Student: What chemical problem does this site pose for a binder?

Tutor: The target, a DUF7574 domain-containing protein from Rhodococcus, presents many acidic side chains around a patch of aromatic and aliphatic ones. A binder has to accommodate charged and oily surfaces side by side. All structures and binding effects here are computed estimates, which only experiments could confirm.

Student: The target sequence is: MNESKWKEAQESWTELFYAEDPEADYSFDDIVLFNKGEQYALFFDSGCSCSSPFEDNPGGDVYTKPQLLKLMSAWKGDRTEAVMKEWILENIHE

The starting design, a 68-residue minibinder, is: NPLLALLDAPDLPAPMILRRMRRRVIRERGVTLRDLEEAEAAARRRFRSPKDQERIGAAFRRLRRIVQ

Predicted complex (target, then binder):
Amino acid sequence: MNESKWKEAQESWTELFYAEDPEADYSFDDIVLFNKGEQYALFFDSGCSCSSPFEDNPGGDVYTKPQLLKLMSAWKGDRTEAVMKEWILENIHE
Amino acid sequence: NPLLALLDAPDLPAPMILRRMRRRVIRERGVTLRDLEEAEAAARRRFRSPKDQERIGAAFRRLRRIVQ
Repeated sequence: MNESKWKEAQESWTELFYAEDPEADYSFDDIVLFNKGEQYALFFDSGCSCSSPFEDNPGGDVYTKPQLLKLMSAWKGDRTEAVMKEWILENIHE
Repeated sequence: NPLLALLDAPDLPAPMILRRMRRRVIRERGVTLRDLEEAEAAARRRFRSPKDQERIGAAFRRLRRIVQ
């Protein structure tokens, strides 16, 4: 995982949307989307509710807009993934 | 092994596969240390780049703390 990209996004990118698991029960499953210019970054973390989201370096990566939209077409998920996908498809257009 | 089925998404990159594995371990019980061993090996066979190998190692170190 690229720890420097997560820190860079927190410090200088724009957070566009933060999705939470709508069915969470004593756990969290969060996805956050950042943007800077033509780049988008998705970062994610899951755990028990006894810890804070993103305490450790999260998983994630950086995408161009075409790559992000291609990922969304392959993203057939539920809960948090569905929440983030819905937001992306409604708000980020080719 | 419930984690191995998650590799049947050929269009998803390593970070997304690893995210789904973590979510599965958190969401449902029954994943064992042997399941993690097998899933890590399978992920390492599929995602060969040095960057992906590092991602896999970090992800499974975190998962082992949960399953213990």

With that as the current lead, what does the binder mutation R20K do?

Tutor: R20, in the binder's second helix, forms a salt bridge with target E81. The mutation is predicted to impair binding, and the variant has no reliable pose. Lysine keeps the charge, so the cause is unclear, and the verdict applies only to this sequence background.

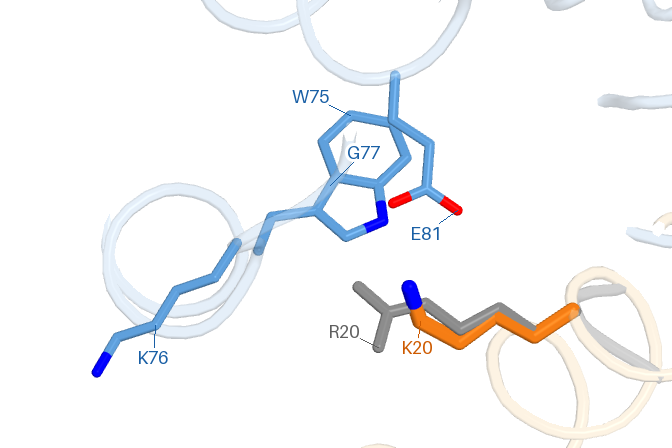
R20K is overlaid on the lead's pose near target K76 and E81, with the old side chain gray, the new one orange and target residues blue. Here and below, any dashes link polar atoms that lie close in one sampled model; the text follows the consensus of the predictions, so the two can differ.

Student: What about R22L, in the same helix?

Tutor: R22 pairs with target D45, rests against S46 and hydrogen-bonds to its backbone. Leucine is expected to hurt badly. Its placement is uncertain, but a hydrocarbon side chain can supply neither polar interaction, which probably matters here.

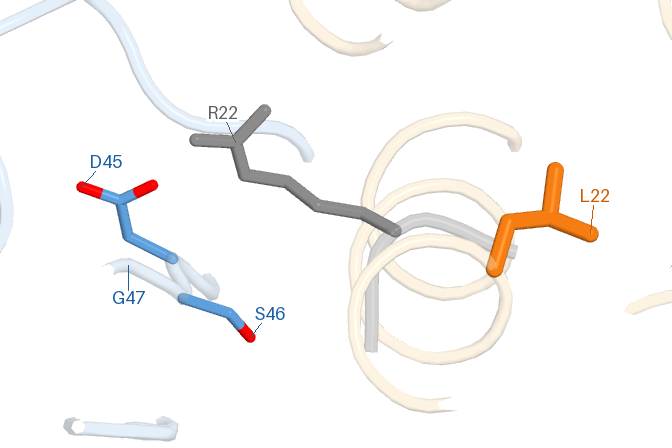
R22L is overlaid on the lead's pose beside target D45, S46 and G47.

Student: And E54I, in the fourth helix?

Tutor: E54 only grazes target M1. The change is predicted to impair binding. No dependable pose emerges, and such a marginal contact does not explain the loss.

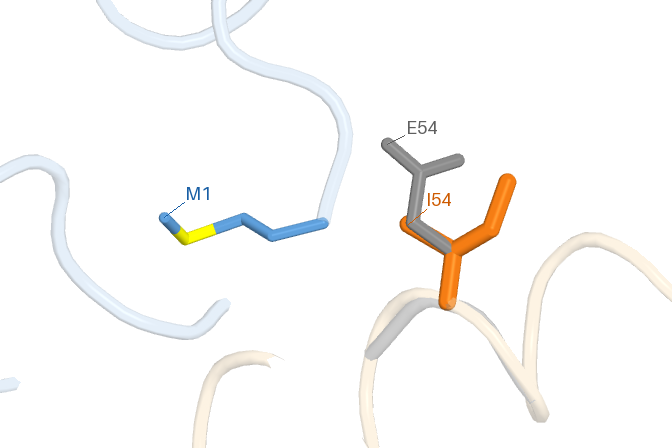
E54I is overlaid on the lead's pose near target M1.

Student: How does P13E fare?

Tutor: P13, in the loop before the second helix, lies against target L71. Glutamate is expected to hurt. The complex is unsettled, but a charge plausibly suits leucine poorly, and the loop also gives up proline's rigidity.

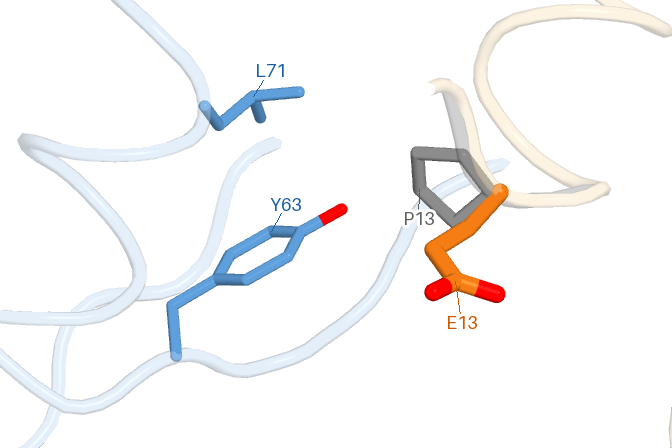
P13E is overlaid on the lead's pose near target Y63 and L71.

Student: What happens with P15H?

Tutor: P15 sits early in the second helix, against target F44. Histidine is predicted to impair binding, with no trustworthy pose. Perhaps proline's compact, nonpolar ring fits this spot better than a larger polar group.

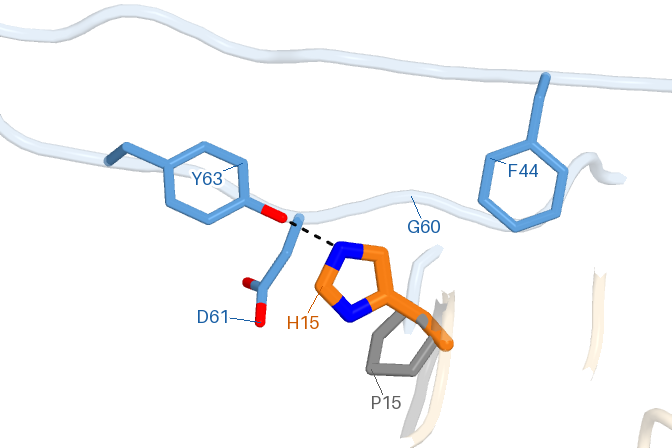
P15H is shown with target F44, G60, D61 and Y63.

Student: Further along that helix, what about I26K?

Tutor: I26 covers target S46 and G47. Lysine is predicted to impair binding severely. Its contacts cannot be assigned, but glycine leaves the target backbone exposed, and a branched hydrophobic group may cover it better than a flexible charged one.

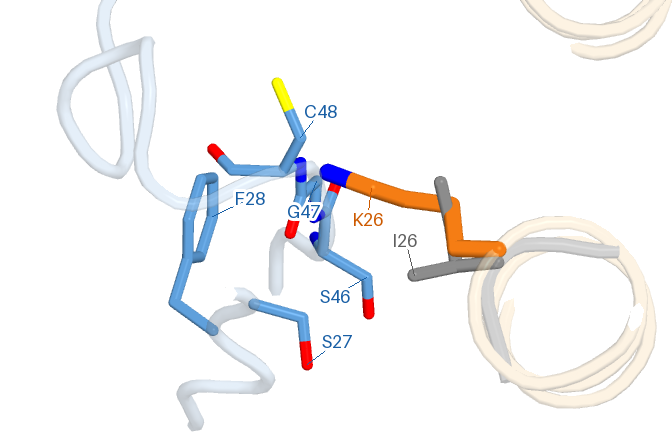
I26K is overlaid on the lead's pose near target S27, S46 and G47.

Student: What does R62Y do?

Tutor: From the fourth helix, R62 forms salt bridges with target D45 and D56. Tyrosine is expected to hurt a great deal. No clear pose results; the likely problem is that a neutral ring cannot balance those neighbouring carboxylates.

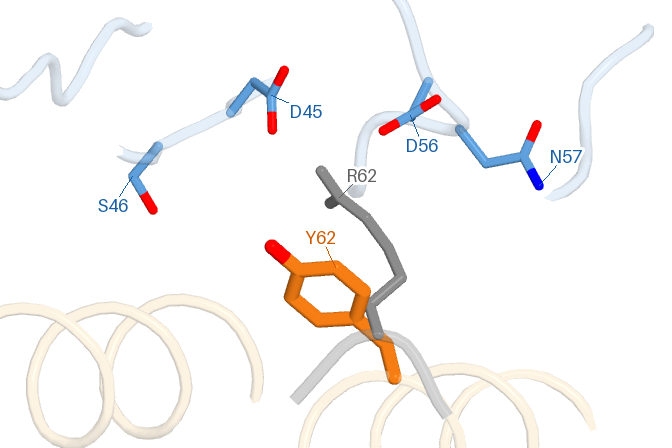
R62Y is shown with target D45, S46, D56 and N57.

Student: And R55F, on that same helix?

Tutor: R55 pairs with target D61. The prediction is that phenylalanine impairs binding. The geometry is uncertain, though losing the positive partner for D61 is a reasonable explanation.

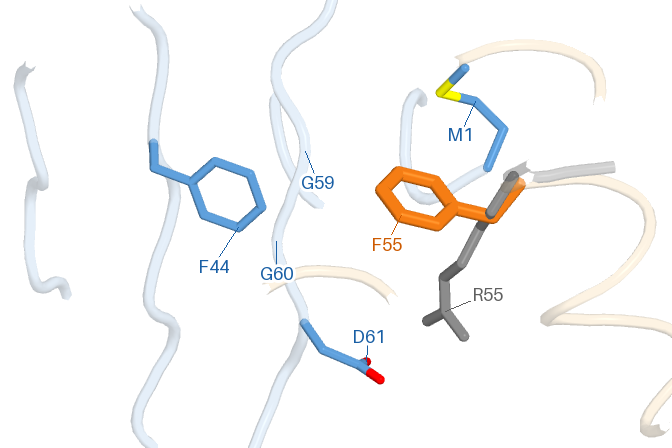
R55F is shown with target F44, G60 and D61.

Student: What about D11G?

Tutor: D11, in the loop before the second helix, just brushes target A74. Glycine is expected to hurt, and the variant finds no convincing pose. That faint contact explains little, although glycine might loosen the loop. The starting design remains the current lead.

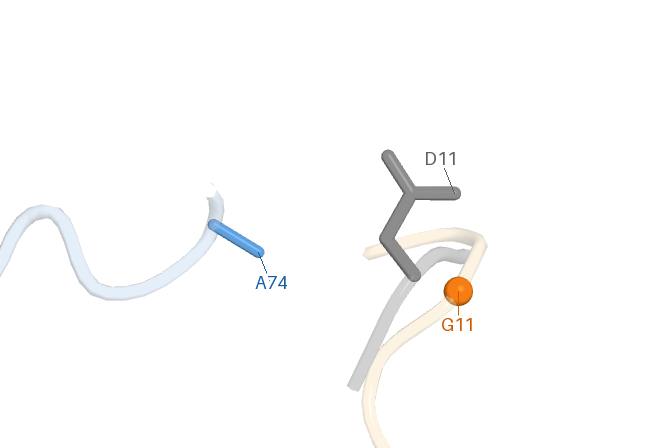
D11G is overlaid on the lead's pose near target A74.

Student: How does R19H fare?

Tutor: R19, in the second helix, forms salt bridges with target D29 and E81 and lies against I31, F44 and E81. Histidine is predicted to improve binding greatly, so this variant becomes the current lead. H19 hydrogen-bonds to D29 and rests on F44. Meanwhile, binder L12 gains contact with target W75, and binder R20 settles against E81 and hydrogen-bonds to the K76 backbone. A compact polar ring may suit this boundary between acid and aromatic, while leaving room for its neighbours to seat.

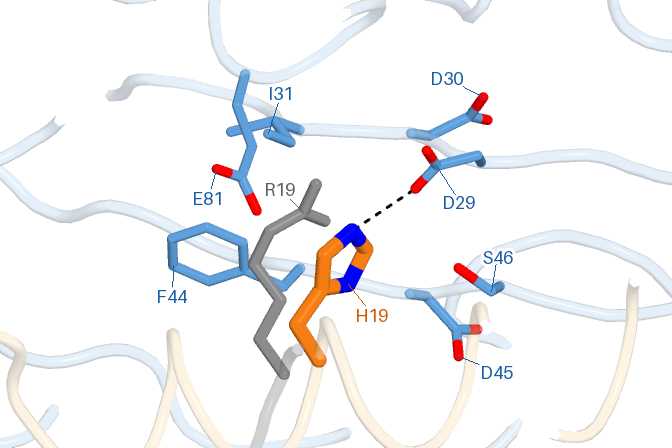
R19H is shown with target D29, I31, F44 and E81.

Student: With H19 in place, what does K51R do?

Tutor: K51, in the fourth helix, has a salt bridge to target D61. Arginine is expected to help, making R19H+K51R the current lead. R51 forms the same bridge, so the contacts do not explain the gain, though its broader charged group may engage a carboxylate more readily.

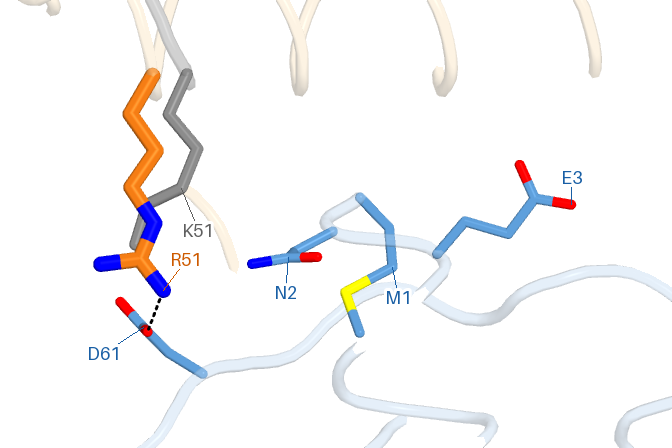
K51R is shown with target M1, E3 and D61.

Student: What about R23Y?

Tutor: In the current lead, R23 extends from the second helix to lie against target D29 and form salt bridges with D29, D78 and E81. Tyrosine is predicted to impair binding sharply. Y23 hydrogen-bonds to target D21 and touches D21, D29 and S46, while binder R27 loses its bridges to D21 and D29 and its contact with R79. The new contacts apparently cannot replace a positive charge amid this acidic cluster.

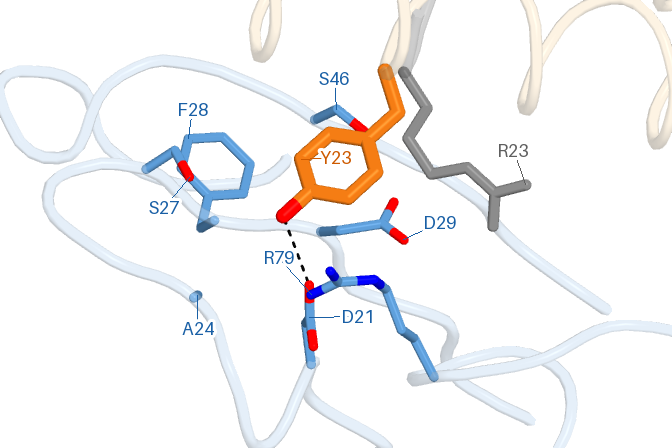
R23Y is shown with target D21, D29, S46 and R79.

Student: What happens with R22H?

Tutor: R22 still pairs with target D45 and holds S46 through packing and a backbone hydrogen bond. Histidine is expected to hurt considerably. H22 keeps the S46 contacts and adds a hydrogen bond to that serine, but the D45 bridge disappears, as does the one from binder R65 to target D56. Although binder H19 now touches D45, a short, mostly neutral ring seems a poor substitute here.

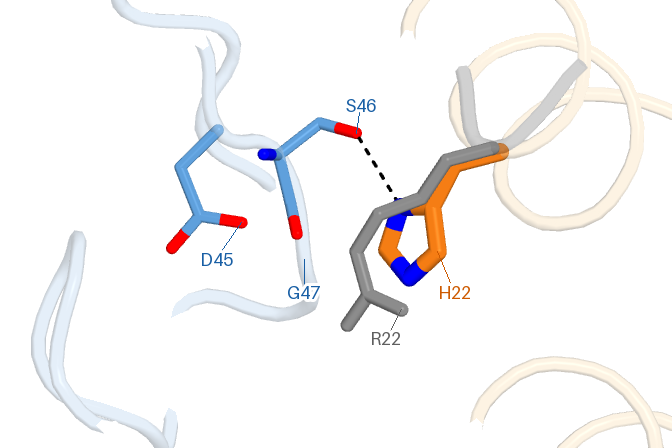
R22H is shown with target D45, S46 and G47.

Student: And P15N?

Tutor: In the current lead, P15 rests on target G60. Asparagine is predicted to impair binding. N15 touches and hydrogen-bonds to target D61, and binder R51 reaches E3, but binder L12 leaves A74. As with histidine here, proline's shape or rigidity may be worth more than a polar group.

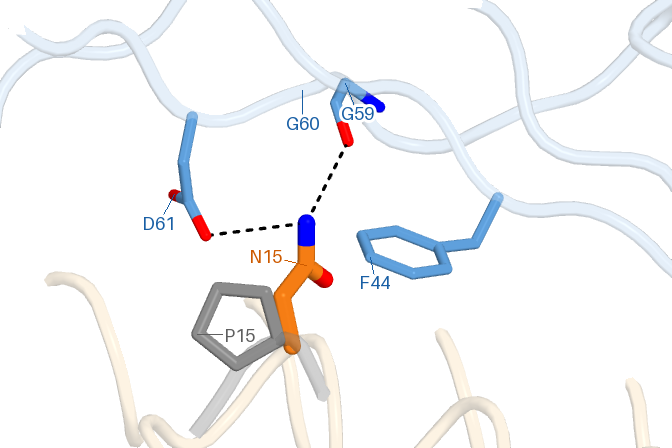
P15N is shown with target F44, G60 and D61.

Student: How does R22K fare?

Tutor: It replaces the arginine that engages both target D45 and S46, and is expected to hurt greatly. K22 keeps the D45 bridge but loses S46. Binder P15 moves from G60 to F44, H19 touches D45 and R55 touches P58, while the L12 contact with A74 and the R65 bridge to D56 vanish. Taken with leucine and histidine, this suggests that the position needs arginine's combination of charge, reach and hydrogen bonding.

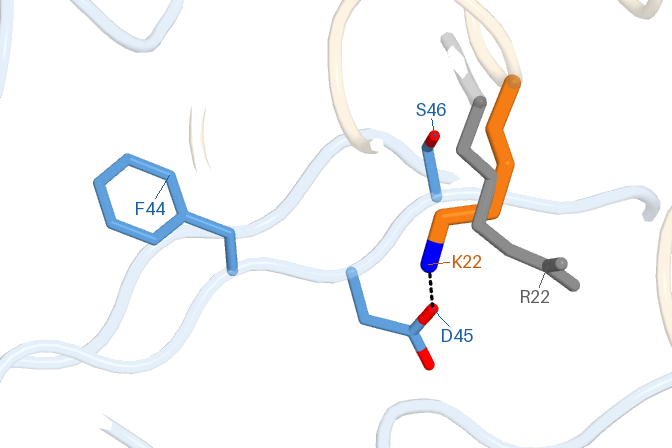
R22K is shown with target F44, D45 and S46.

Student: What does M16V do?

Tutor: M16, in the second helix, nestles against target F44, L71 and W75. Valine is predicted to impair binding. V16 reaches only W75, so it is probably too short to span the hydrophobic patch.

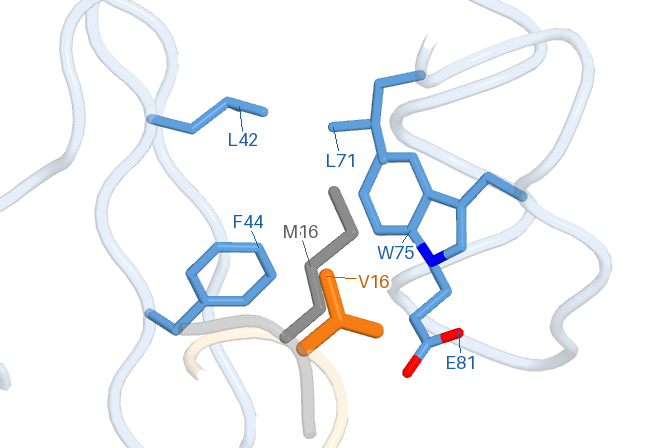
M16V is shown with target F44, L71 and W75.

Student: What about R62I?

Tutor: R62 still bridges target D45 and D56. A large loss of binding is predicted with isoleucine. I62 makes no lasting target contact. Binder H19 gains contact with D45, but R23 loses its bridge to D78 and R65 its bridge to D56. Like tyrosine, isoleucine presumably fails to satisfy the acidic pair.

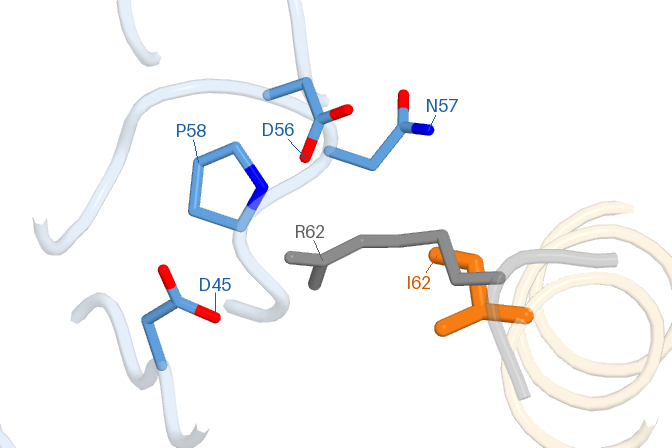
R62I is shown with target D45, D56, N57 and P58.

Student: And R20Y?

Tutor: R20 now hydrogen-bonds to the target's K76 backbone, and both rests against and pairs with E81. Tyrosine is expected to hurt substantially. No credible pose emerges, but a stiff, neutral ring probably cannot reproduce that arrangement.

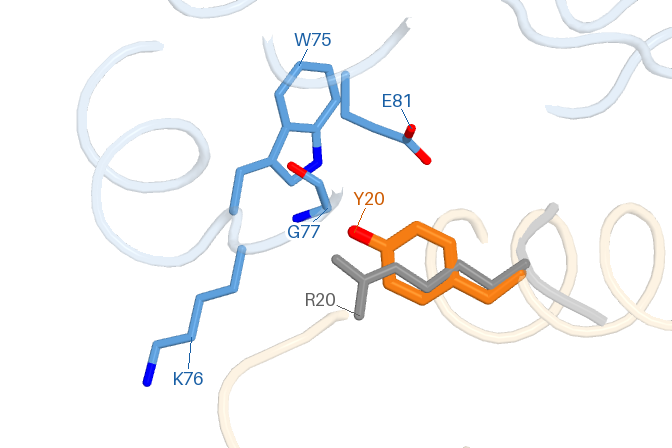
R20Y is overlaid on the lead's pose near target W75, K76 and E81.

Student: What does R20K do on the current lead, R19H+K51R?

Tutor: It replaces that same arginine beside target K76 and E81. This time lysine is predicted to improve binding, and it is carried forward. K20 keeps the backbone hydrogen bond, the packing and the salt bridge. Binder R23 gains packing against E81, although the bridges from R22 to D45, R27 to D29 and R65 to D56 are lost, so the contacts do not fully explain the gain. The reversal from the first step shows that background matters. Perhaps H19, which leaves E81 free, lets lysine fit, but no variant separates its influence from that of R51.

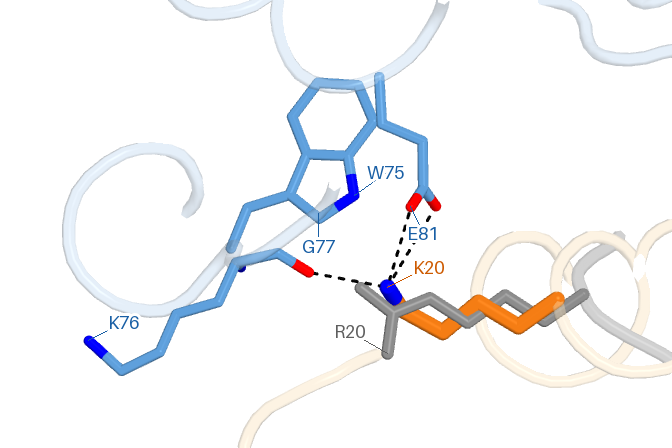
R20K is shown with target W75, K76, G77 and E81.

Student: Which design is best overall?

Tutor: It is R19H+R20K+K51R, which has a confidently modelled interface and is predicted to bind far better than the start. Its sequence is: NPLLALLDAPDLPAPMILHKMRRRVIRERGVTLRDLEEAEAAARRRFRSPRDQERIGAAFRRLRRIVQ

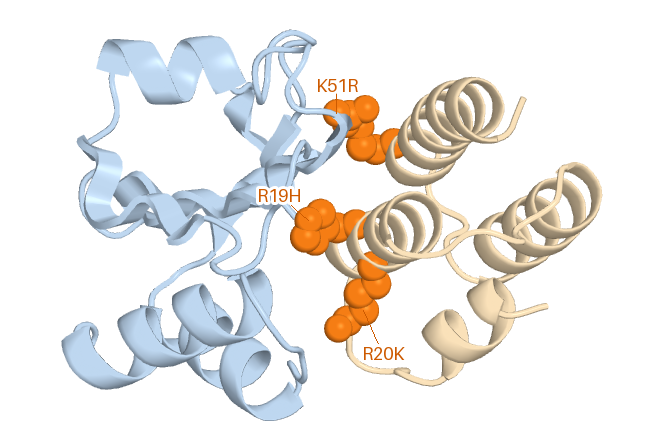
The final complex is shown with the target pale blue, the binder pale orange and the side chains of R19H+R20K+K51R as orange spheres.

Student: So what does this target want from a binder?

Tutor: The predictions favor a nonpolar core flanked by well-placed positive charges. Binder M16 supplies a long hydrophobic side chain for target F44, L71 and W75, supported by L12, P13 and P15, while I26 covers S46 and G47. At binder position 19, where target D29 meets F44, histidine is favored over arginine.

Around that core, the predictions favor arginine at binder position 22 beside target D45 and S46, at 23 among D29, D78 and E81, at 55 for D61, and at 62 for D45 and D56. Arginine is also preferred at 51, which ends up paired with target E3. Position 20 wants a positive charge for E81, with lysine preferred only once H19 and R51 are present.

They disfavor hydrophobic or aromatic replacements for the arginines at 20, 22, 23, 55 and 62, a charge at 13 or 26, polar substitutes for P15, and a shorter side chain at 16. Even D11G and E54I, at the margins, are expected to hurt. Arginine and lysine should not be treated as interchangeable, since the predicted preference depends on both the position and the surrounding sequence.